# Side-chain swaps in a nanobody against a DUF6985 domain-containing protein

Target, DUF6985 domain-containing protein: MKKKNSQNTISYVVEDEGIAVDIILPRFGQQPIPVIYLESFEYNKQMKDAIDFITSHQIELYNIINNEMTTYISQVYNQDGNKALSQISLTKIYILLDEKDEYGLMFAWSGDSEHGIGIKMKNMSIVKIGAAEIAFL

Starting nanobody, numbered sequentially along the chain: QVQLQESGGGLVQSGGSLRLSCAASRNIISKLTVGWYRQAPGNQRELVASITTLGIIDYVDSVKGRFTISRDIAENTVYLQMNSLNPEDTAVYYCKGMLLRNFNLTIYWGKGTQVTVSS

Co-folded model of the target and the binder:
């Protein structure tokens, strides 16, 4: 009887960046996404609350983020942003110490593999979009 | 291994100015996103100013218009020019460097420099 530890226990790893928890966000893909509590080395309520928020709102987040990325790519790269979406994958999520309810999403994009795309969120609002480093500032 | 070293702290009167420097031990400043943080006694460390590898700059509201972050790649140094200082700016100031390579983040912290603003 396999029970208890996979449904009700968050498994985490302590890495150099901080605590990392892998989650699956089906709207963003089938691959596990590391959620990193940047420079924190004890799992706590803030990280749990952030993971729960992102997971429960992922449909709305997906729509908001894709609309912003489409606009960003069109304006900054002068490319068809809708076509570019198929080339973009979420690679990491950062939970940040500076402000409650802030988190960053880091995307790899084959259209600019050097810089990627980063989005800073506060709750459901986009704070900033730019290169990947936006996700962890 | 990269080391960051802050300098330029000290005692200054209210209304005065200081320029902090964050020098890297290796020629790497152009590849770092750099943030200045400060921590006053009894408070959490807070971000004050940041500059990305692409030169995008951001400030916390309380220092906007008074502080200026800049980068000199030739000197391998990031600066924080602090003008119109007041006693609430008193803190230890830390330089944080963030290197992103192949979606791996490495973080470097300086040891800090004390800034004390007298009334």
């Amino acid at each position: 009887m396999k029970k208890k530890n996979s449904q009700n226990t968050i498994s985490y790893v302590v890495e150099d960046e901080g605590i990392a928890v892998d989650i699956i966000l089906p709207r963003f893909g089938q691959q596990p996404i590391p959620v990193i509590y940047l420079e924190s080395f004890e799992y706590n309520k803030q990280m749990k609350d952030a993971i729960d928020f992102i997971t429960s709102h992922q449909i709305e987040l997906y729509n908001i983020i894709n609309n912003e990325m489409t606009t960003y790519i069109s304006q900054v790269y002068n490319q068809d942003g809708n076509k570019a979406l198929s080339q973009i994958s979420l690679t990491k999520i950062y939970i940040l110490l500076d402000e409650k309810d802030e988190y960053g999403l880091m995307f790899a994009w084959s259209g600019d593999s050097e810089h990627g795309i980063g989005i800073k969120m506060k709750n459901m609002s986009i704070v900033k979009i730019g290169a990947a480093e936006i996700a962890f500032l | 291994q990269v080391q960051l070293q802050e300098s330029g702290g000290g005692l200054v009167q209210s209304g005065g100015s200081l320029r902090l420097s964050c020098a890297a031990s290796r020629n790497i400043i152009s590849k770092l996103t750099v943030g200045w943080y400060r921590q006053a006694p009894g408070n959490q460390r807070e971000l004050v100013a940041s500059i990305t590898t692409l030169g995008i700059i951001d400030y916390v509201d309380s220092v906007k218009g008074r502080f200026t972050i800049s980068r000199d790649i030739a000197e391998n140094t990031v600066y924080l020019q602090m003008n119109s200082l007041n006693p609430e700016d008193t803190a230890v100031y830390y330089c944080k460097g963030m290197l992103l390579r192949n979606f791996n983040l490495t973080i470097y912290w300086g040891k800090g420099t004390q800034v004390t603003v007298s009334s």

All structures and binding outcomes here were computed, and none was measured.

## CDR3 near target Glu17 and Glu39

Trial 1 swapped binder Ile56 to Gln and Ile107 to His. Ile56, in CDR2, had grazed target Lys128, while Ile107, in CDR3, had rested against target Leu38 and Glu39. After these swaps, the binder showed a predicted loss in affinity relative to the parent, the best design so far. No reliable pose emerged to explain the loss, and the starting design remained the parent.

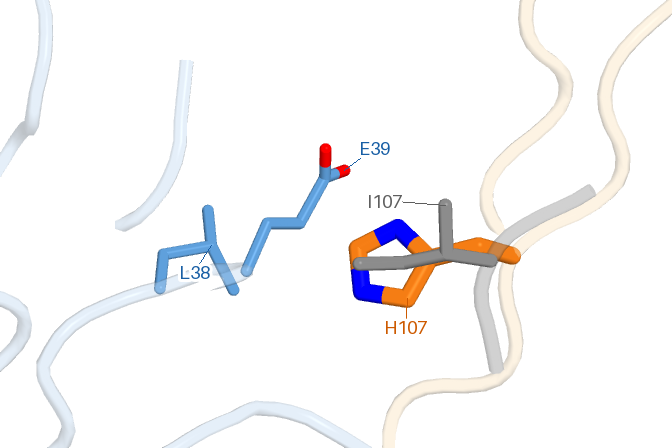
Ile107 to His beside target Leu38 and Glu39, with the old side chain gray, the new one orange and target residues blue. Throughout, dashed lines are the polar contacts of just the one model drawn; the description keeps to bonds found in a majority of the models.

Trial 2 swapped Leu100 to Ile and Leu105 to Ala in CDR3. Leu100 had touched target Met106 and Phe136. Leu105 had lain against target Glu17, Tyr94 and Phe136, with a backbone hydrogen bond to Glu17. The predicted consequence was greatly weakened binding, and both swaps were dropped. The binder could not be placed confidently, but altering both leucines may have disrupted the cover over target Phe136.

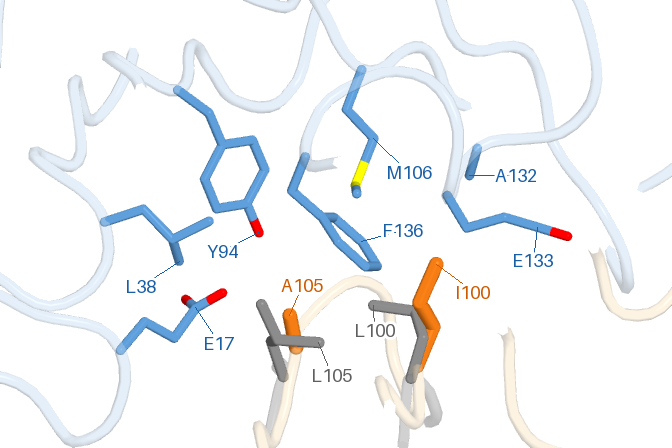
Leu105 to Ala and Leu100 to Ile near target Tyr94, Met106 and Phe136.

Trial 3 combined Leu105 to Ala with Ile107 to His, replacing the side chains that had spanned target Glu17, Leu38, Glu39, Tyr94 and Phe136. The computed call was essentially no difference, so the parent stayed. Ala105 touched only target Phe136, while His107 packed against and hydrogen-bonded to target Glu17. That polar contact may have offset the lost leucine packing.

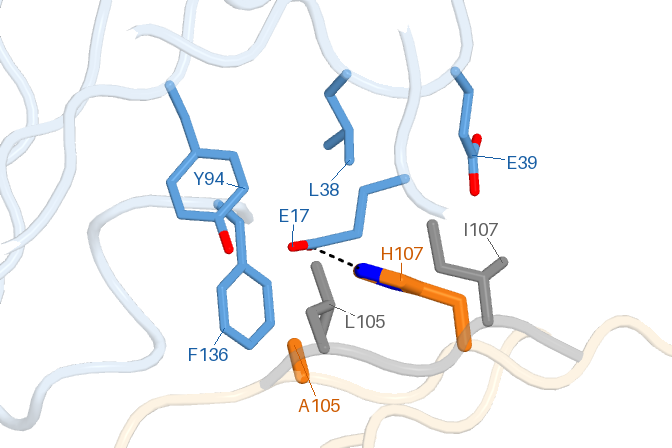
Leu105 to Ala and Ile107 to His near target Glu17, Leu38 and Phe136.

## CDR2 and CDR3 around the target's C-terminal stretch

Trial 4 swapped Thr53 to Asn and Leu54 to Phe in CDR2, along with Leu105 to Tyr. Thr53 had hydrogen-bonded to target Glu133 through side chain and backbone, Leu54 had touched target His115, and Leu105 had sat by target Glu17, Tyr94 and Phe136. The resulting binder showed a large loss in predicted affinity and was discarded. Its pose was uncertain, leaving crowding by the new aromatic rings only a possibility.

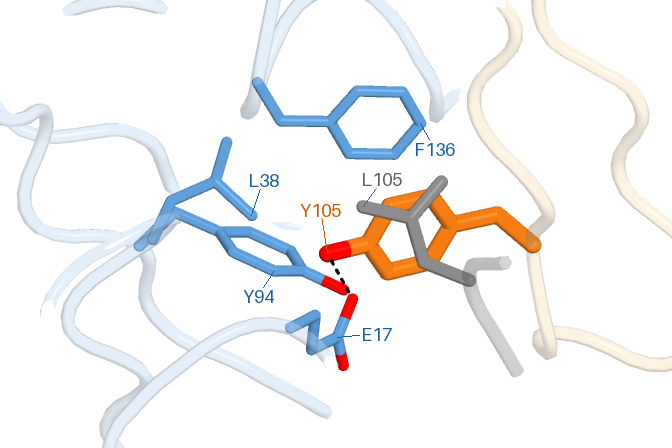
Leu105 to Tyr among target Glu17, Leu38, Tyr94 and Phe136.

Trial 5 swapped Thr52 to Ile and Leu100 to Gln. Thr52 had packed against and hydrogen-bonded to target Glu133, and Leu100 had contacted target Met106 and Phe136. The modelled consequence was much weaker binding, and the parent was retained. No dependable complex formed. Removing a hydroxyl beside an acid or placing an amide on a nonpolar patch could each have been costly.

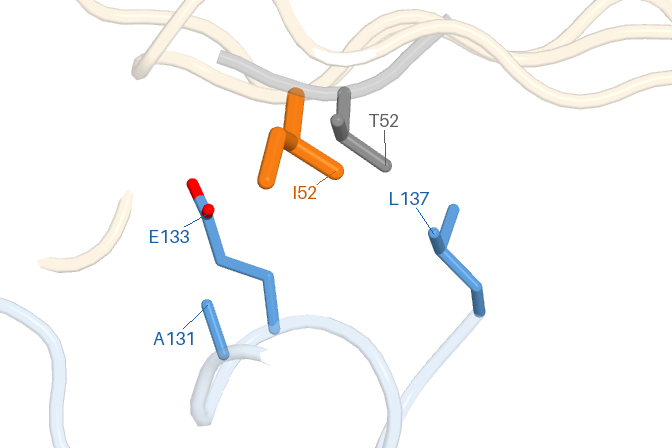
Thr52 to Ile near target Ala131, Glu133 and Leu137.

Trial 6 combined Ile56 to Gln, Leu105 to Ala and Ile107 to His. Ile56 had only brushed target Lys128, while the CDR3 pair had covered target Glu17, Leu38, Glu39, Tyr94 and Phe136. The predicted call was better, and this design became the parent. Gln56 hydrogen-bonded to target Tyr72 and the Ala131 backbone and packed against Gly130. His107 bonded to target Glu17 and joined Ala105 on Phe136.

Comparison with trial 3 isolated a benefit from Gln56, probably because its amide reached polar partners that isoleucine could not engage. Comparison with trial 1 showed that the combination also needed Ala105, perhaps to make room for His107.

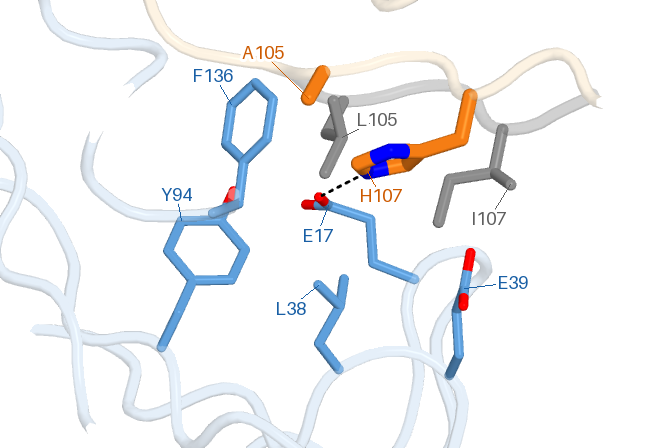
Leu105 to Ala and Ile107 to His with target Glu17, Glu39, Tyr94 and Phe136.

Trial 7 swapped Leu54 to His and Phe103 to Ile. Leu54 had touched target His115 and Ala131. Phe103, in CDR3, had nestled among target Met106, Ala108, Gly116 and Ala132, its backbone bonded to Lys92. After these swaps, predicted affinity fell far below that of the parent, which was kept. His54 touched only target His115, Ile103 retained only the backbone bond, and binder Gln56 lost its contacts. The shorter, branched isoleucine probably could not fill the ring's pocket, although His54 may have contributed.

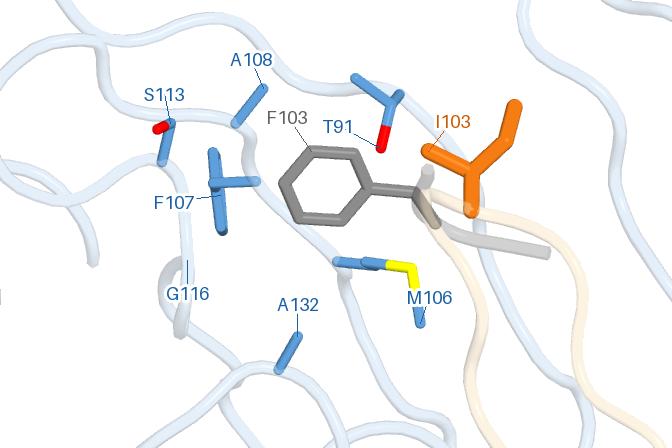
Phe103 to Ile near target Met106, Ala108, Gly116 and Ala132.

## Around target Glu133 and Phe136

Trial 8 swapped Thr33 to Ala in CDR1 and Thr53 to Arg. Both threonines had hydrogen-bonded to target Glu133, and Thr33 had also packed against Glu133 and Leu137. The predicted consequence was greatly strengthened binding, making this the new parent. Ala33 still touched target Glu133. Arg53 formed a salt bridge and backbone hydrogen bond with that glutamate, lay against target His115, and bonded to the backbones of target Glu114 and His115. Either charge pairing or the room freed at position 33 could have helped, since the swaps were not separated.

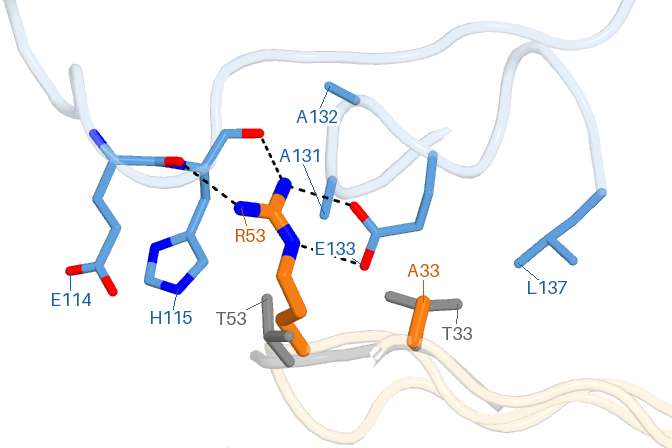
Thr53 to Arg and Thr33 to Ala near target Glu114, His115, Glu133 and Leu137.

Trial 9 swapped Arg53 to Trp, Leu54 to Val and Ala105 to Glu. Arg53 had linked target Glu114, His115 and Glu133, Leu54 had touched target His115 and Ala131, and Ala105 had touched target Phe136. The computed call was far worse, and none of the swaps was kept. The model found no convincing pose. Tryptophan's bulk, or repulsion between binder Glu105 and target Glu17, might have been responsible.

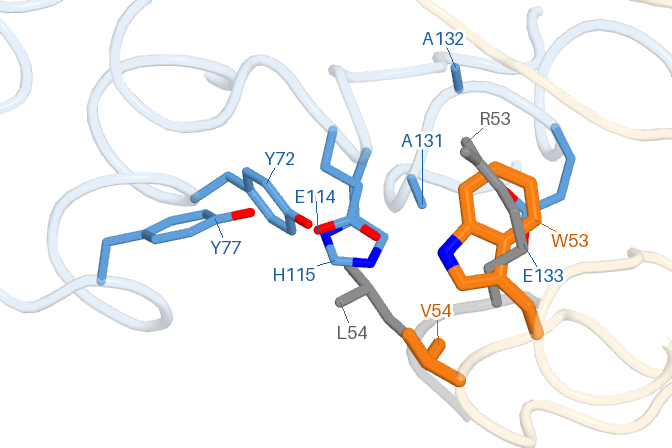
Arg53 to Trp and Leu54 to Val near target His115, Ala131 and Glu133.

Trial 10 swapped Thr52 to Pro, Leu100 to Val and Ala105 to Pro. Thr52 had touched target Glu133 and Ile134, Leu100 target Glu133 and Phe136, and Ala105 target Phe136. The variant showed a steep drop in expected affinity and was set aside. Pro52 kept the threonine's contacts, Val100 touched only target Phe136, and Pro105 added target Glu17 and Met106. However, binder Phe103 lost its hold on target Lys92 and Met106, suggesting that proline's rigid backbone may have distorted CDR3.

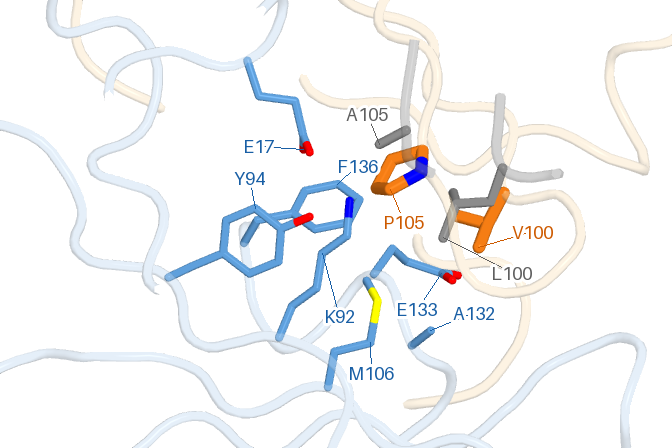
Ala105 to Pro and Leu100 to Val near target Glu17, Met106 and Phe136.

## CDR3 from target Gly116 to Glu17

Trial 11 swapped Arg53 to Ala and Phe103 to Tyr. Arg53 had engaged target Glu114, His115 and Glu133, while Phe103 had occupied the pocket of target Met106, Ala108, Gly116 and Ala132. The predicted consequence was strengthened binding, and both swaps passed into the parent. Ala53 scarcely reached target Glu133. Tyr103 kept the phenylalanine's contacts and added hydrogen bonds to the backbones of target Trp109 and Ser113. Its hydroxyl was a plausible source of the gain, though it was not tested alone. The arginine's network was evidently dispensable in this combination.

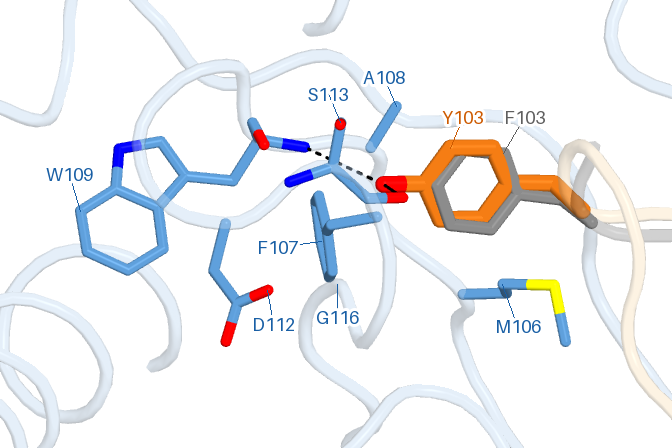
Phe103 to Tyr among target Met106, Ala108, Trp109, Ser113 and Gly116.

Trial 12 swapped Ala105 to Leu and His107 to Ile, restoring the starting residues. Ala105 had touched target Phe136, and His107 had bonded to target Glu17 while packing against Glu17, Leu38 and Phe136. The modelled call was far worse, so the parent stood. Leu105 contacted target Glu17, Leu38, Tyr94 and Phe136, and Ile107 returned to target Leu38 and Glu39. The broader packing apparently did not replace the histidine's hydrogen bond. Because the two pairs had been comparable in trial 3, their value seemed to depend on the rest of the interface.

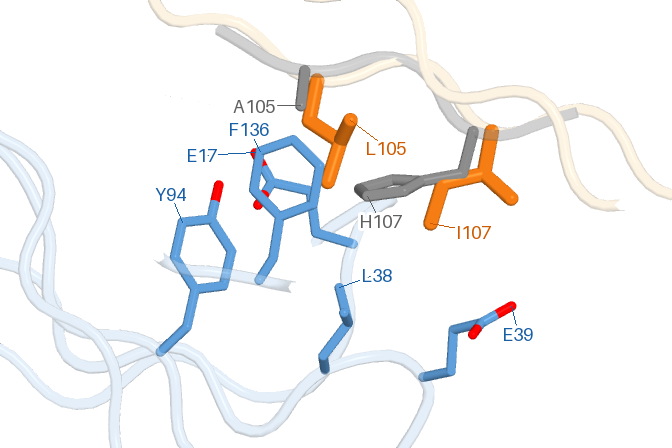
Ala105 to Leu and His107 to Ile near target Glu17, Leu38, Tyr94 and Phe136.

Trial 13 swapped Leu100 to Val and Tyr103 to Leu. Leu100 had touched target Met106, and Tyr103 had filled its pocket and bonded to target Trp109 and Ser113. After these swaps, the binder showed a predicted loss in affinity and was not carried forward. Val100 touched target Phe136 instead, while Leu103 kept only target Ala108 and its backbone bond to Lys92. An underfilled pocket lacking the hydroxyl's bonds was a likely cause, though the valine's share was unknown.

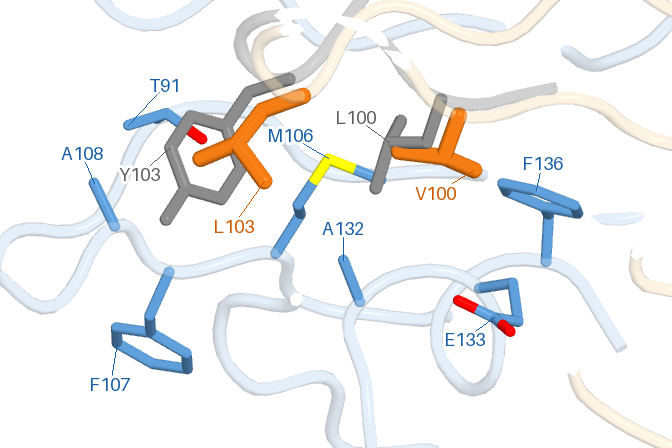
Tyr103 to Leu and Leu100 to Val near target Met106, Ala108 and Phe136.

Trial 14 swapped Thr52 to Phe, Asp58 to Glu and Tyr103 to Trp. Thr52 had lain against target Ala131, Glu133 and Ile134, Asp58 in CDR2 had formed a salt bridge with target Lys128, and Tyr103 had reached target Trp109 and Ser113. The computed consequence was severely weakened binding, and the parent was unchanged. No trustworthy pose resulted. All three side chains had grown, so overcrowding was plausible.

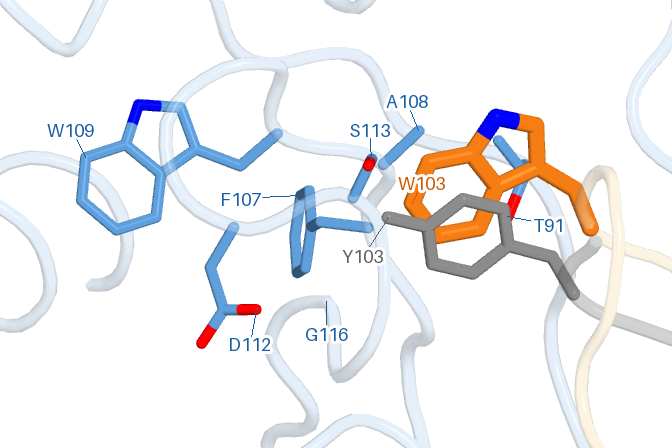
Tyr103 to Trp near target Ala108, Trp109, Ser113 and Gly116.

Trial 15 swapped Tyr103 to Glu, Asn104 to Leu and His107 to Tyr, all in CDR3. Tyr103 had occupied the pocket by target Ala108, Asn104 had hydrogen-bonded to target Lys92, and His107 had bonded to target Glu17. The predicted call was far worse, and the swaps were rejected. Glu103 touched only target Thr91, Leu104 made no lasting contact, and Tyr107 rested on target Glu17 without bonding. The largely nonpolar pocket probably disfavored a carboxylate, but all three positions had lost hydrogen bonds.

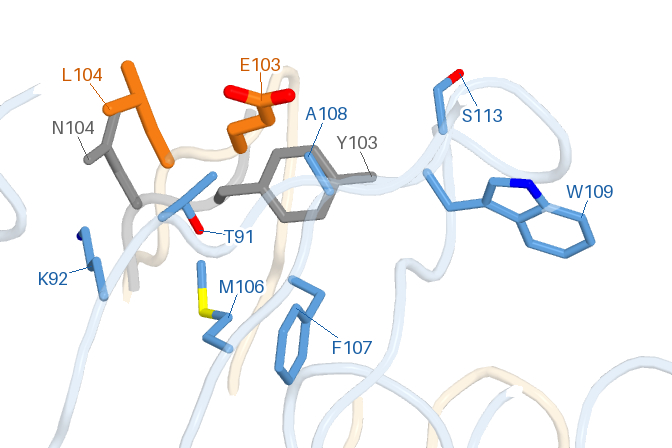
Tyr103 to Glu and Asn104 to Leu near target Thr91, Lys92 and Ala108.

## The assembled interface

The best design came from trial 11 and carried Ala33, Ala53, Gln56, Tyr103, Ala105 and His107. It had a confidently modelled interface and was predicted to bind far better than the starting nanobody.

Final sequence: QVQLQESGGGLVQSGGSLRLSCAASRNIISKLAVGWYRQAPGNQRELVASITALGQIDYVDSVKGRFTISRDIAENTVYLQMNSLNPEDTAVYYCKGMLLRNYNATHYWGKGTQVTVSS

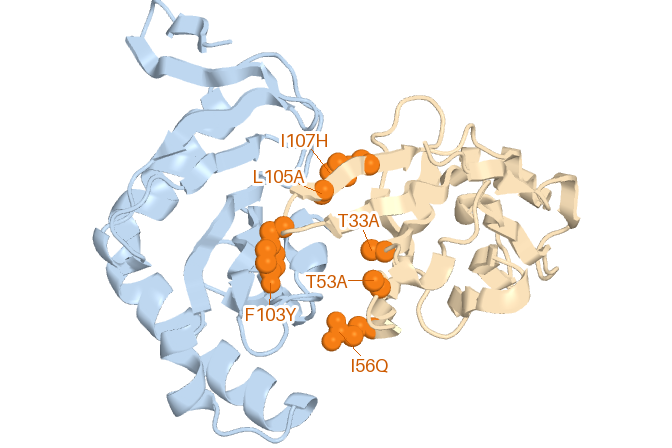
The whole final complex, with the target pale blue, the binder pale orange and side chains that differ from the start as orange spheres.

The predictions favored an interface carried by CDR3 and CDR2. Binder position 103 suited a six-membered aromatic ring against target Met106, Ala108, Gly116 and Ala132, with tyrosine's hydroxyl reaching the backbone beyond. Position 56 suited an amide able to reach target Tyr72 and Ala131, provided position 105 was small when paired with His107, which bonded to target Glu17. Alanine sufficed at positions 33 and 53, beside target Glu133.

The favored design also retained nonpolar binder Leu47, Met98 and Leu100 over target Leu137, Phe136 and Met106, with Thr52 and Leu54 by target Ala131. Binder Asp58 paired with target Lys128, binder Asn104 with target Lys92, and binder Lys96 and Trp109 with target Glu39. None of these was tested alone.

The predictions disfavored designs with aliphatic, acidic or oversized residues at binder position 103, bulky or rigid ones at 52 and 105, or replacements for Leu54 and Leu100. These cautions all came from combined swaps, so individual blame remained uncertain.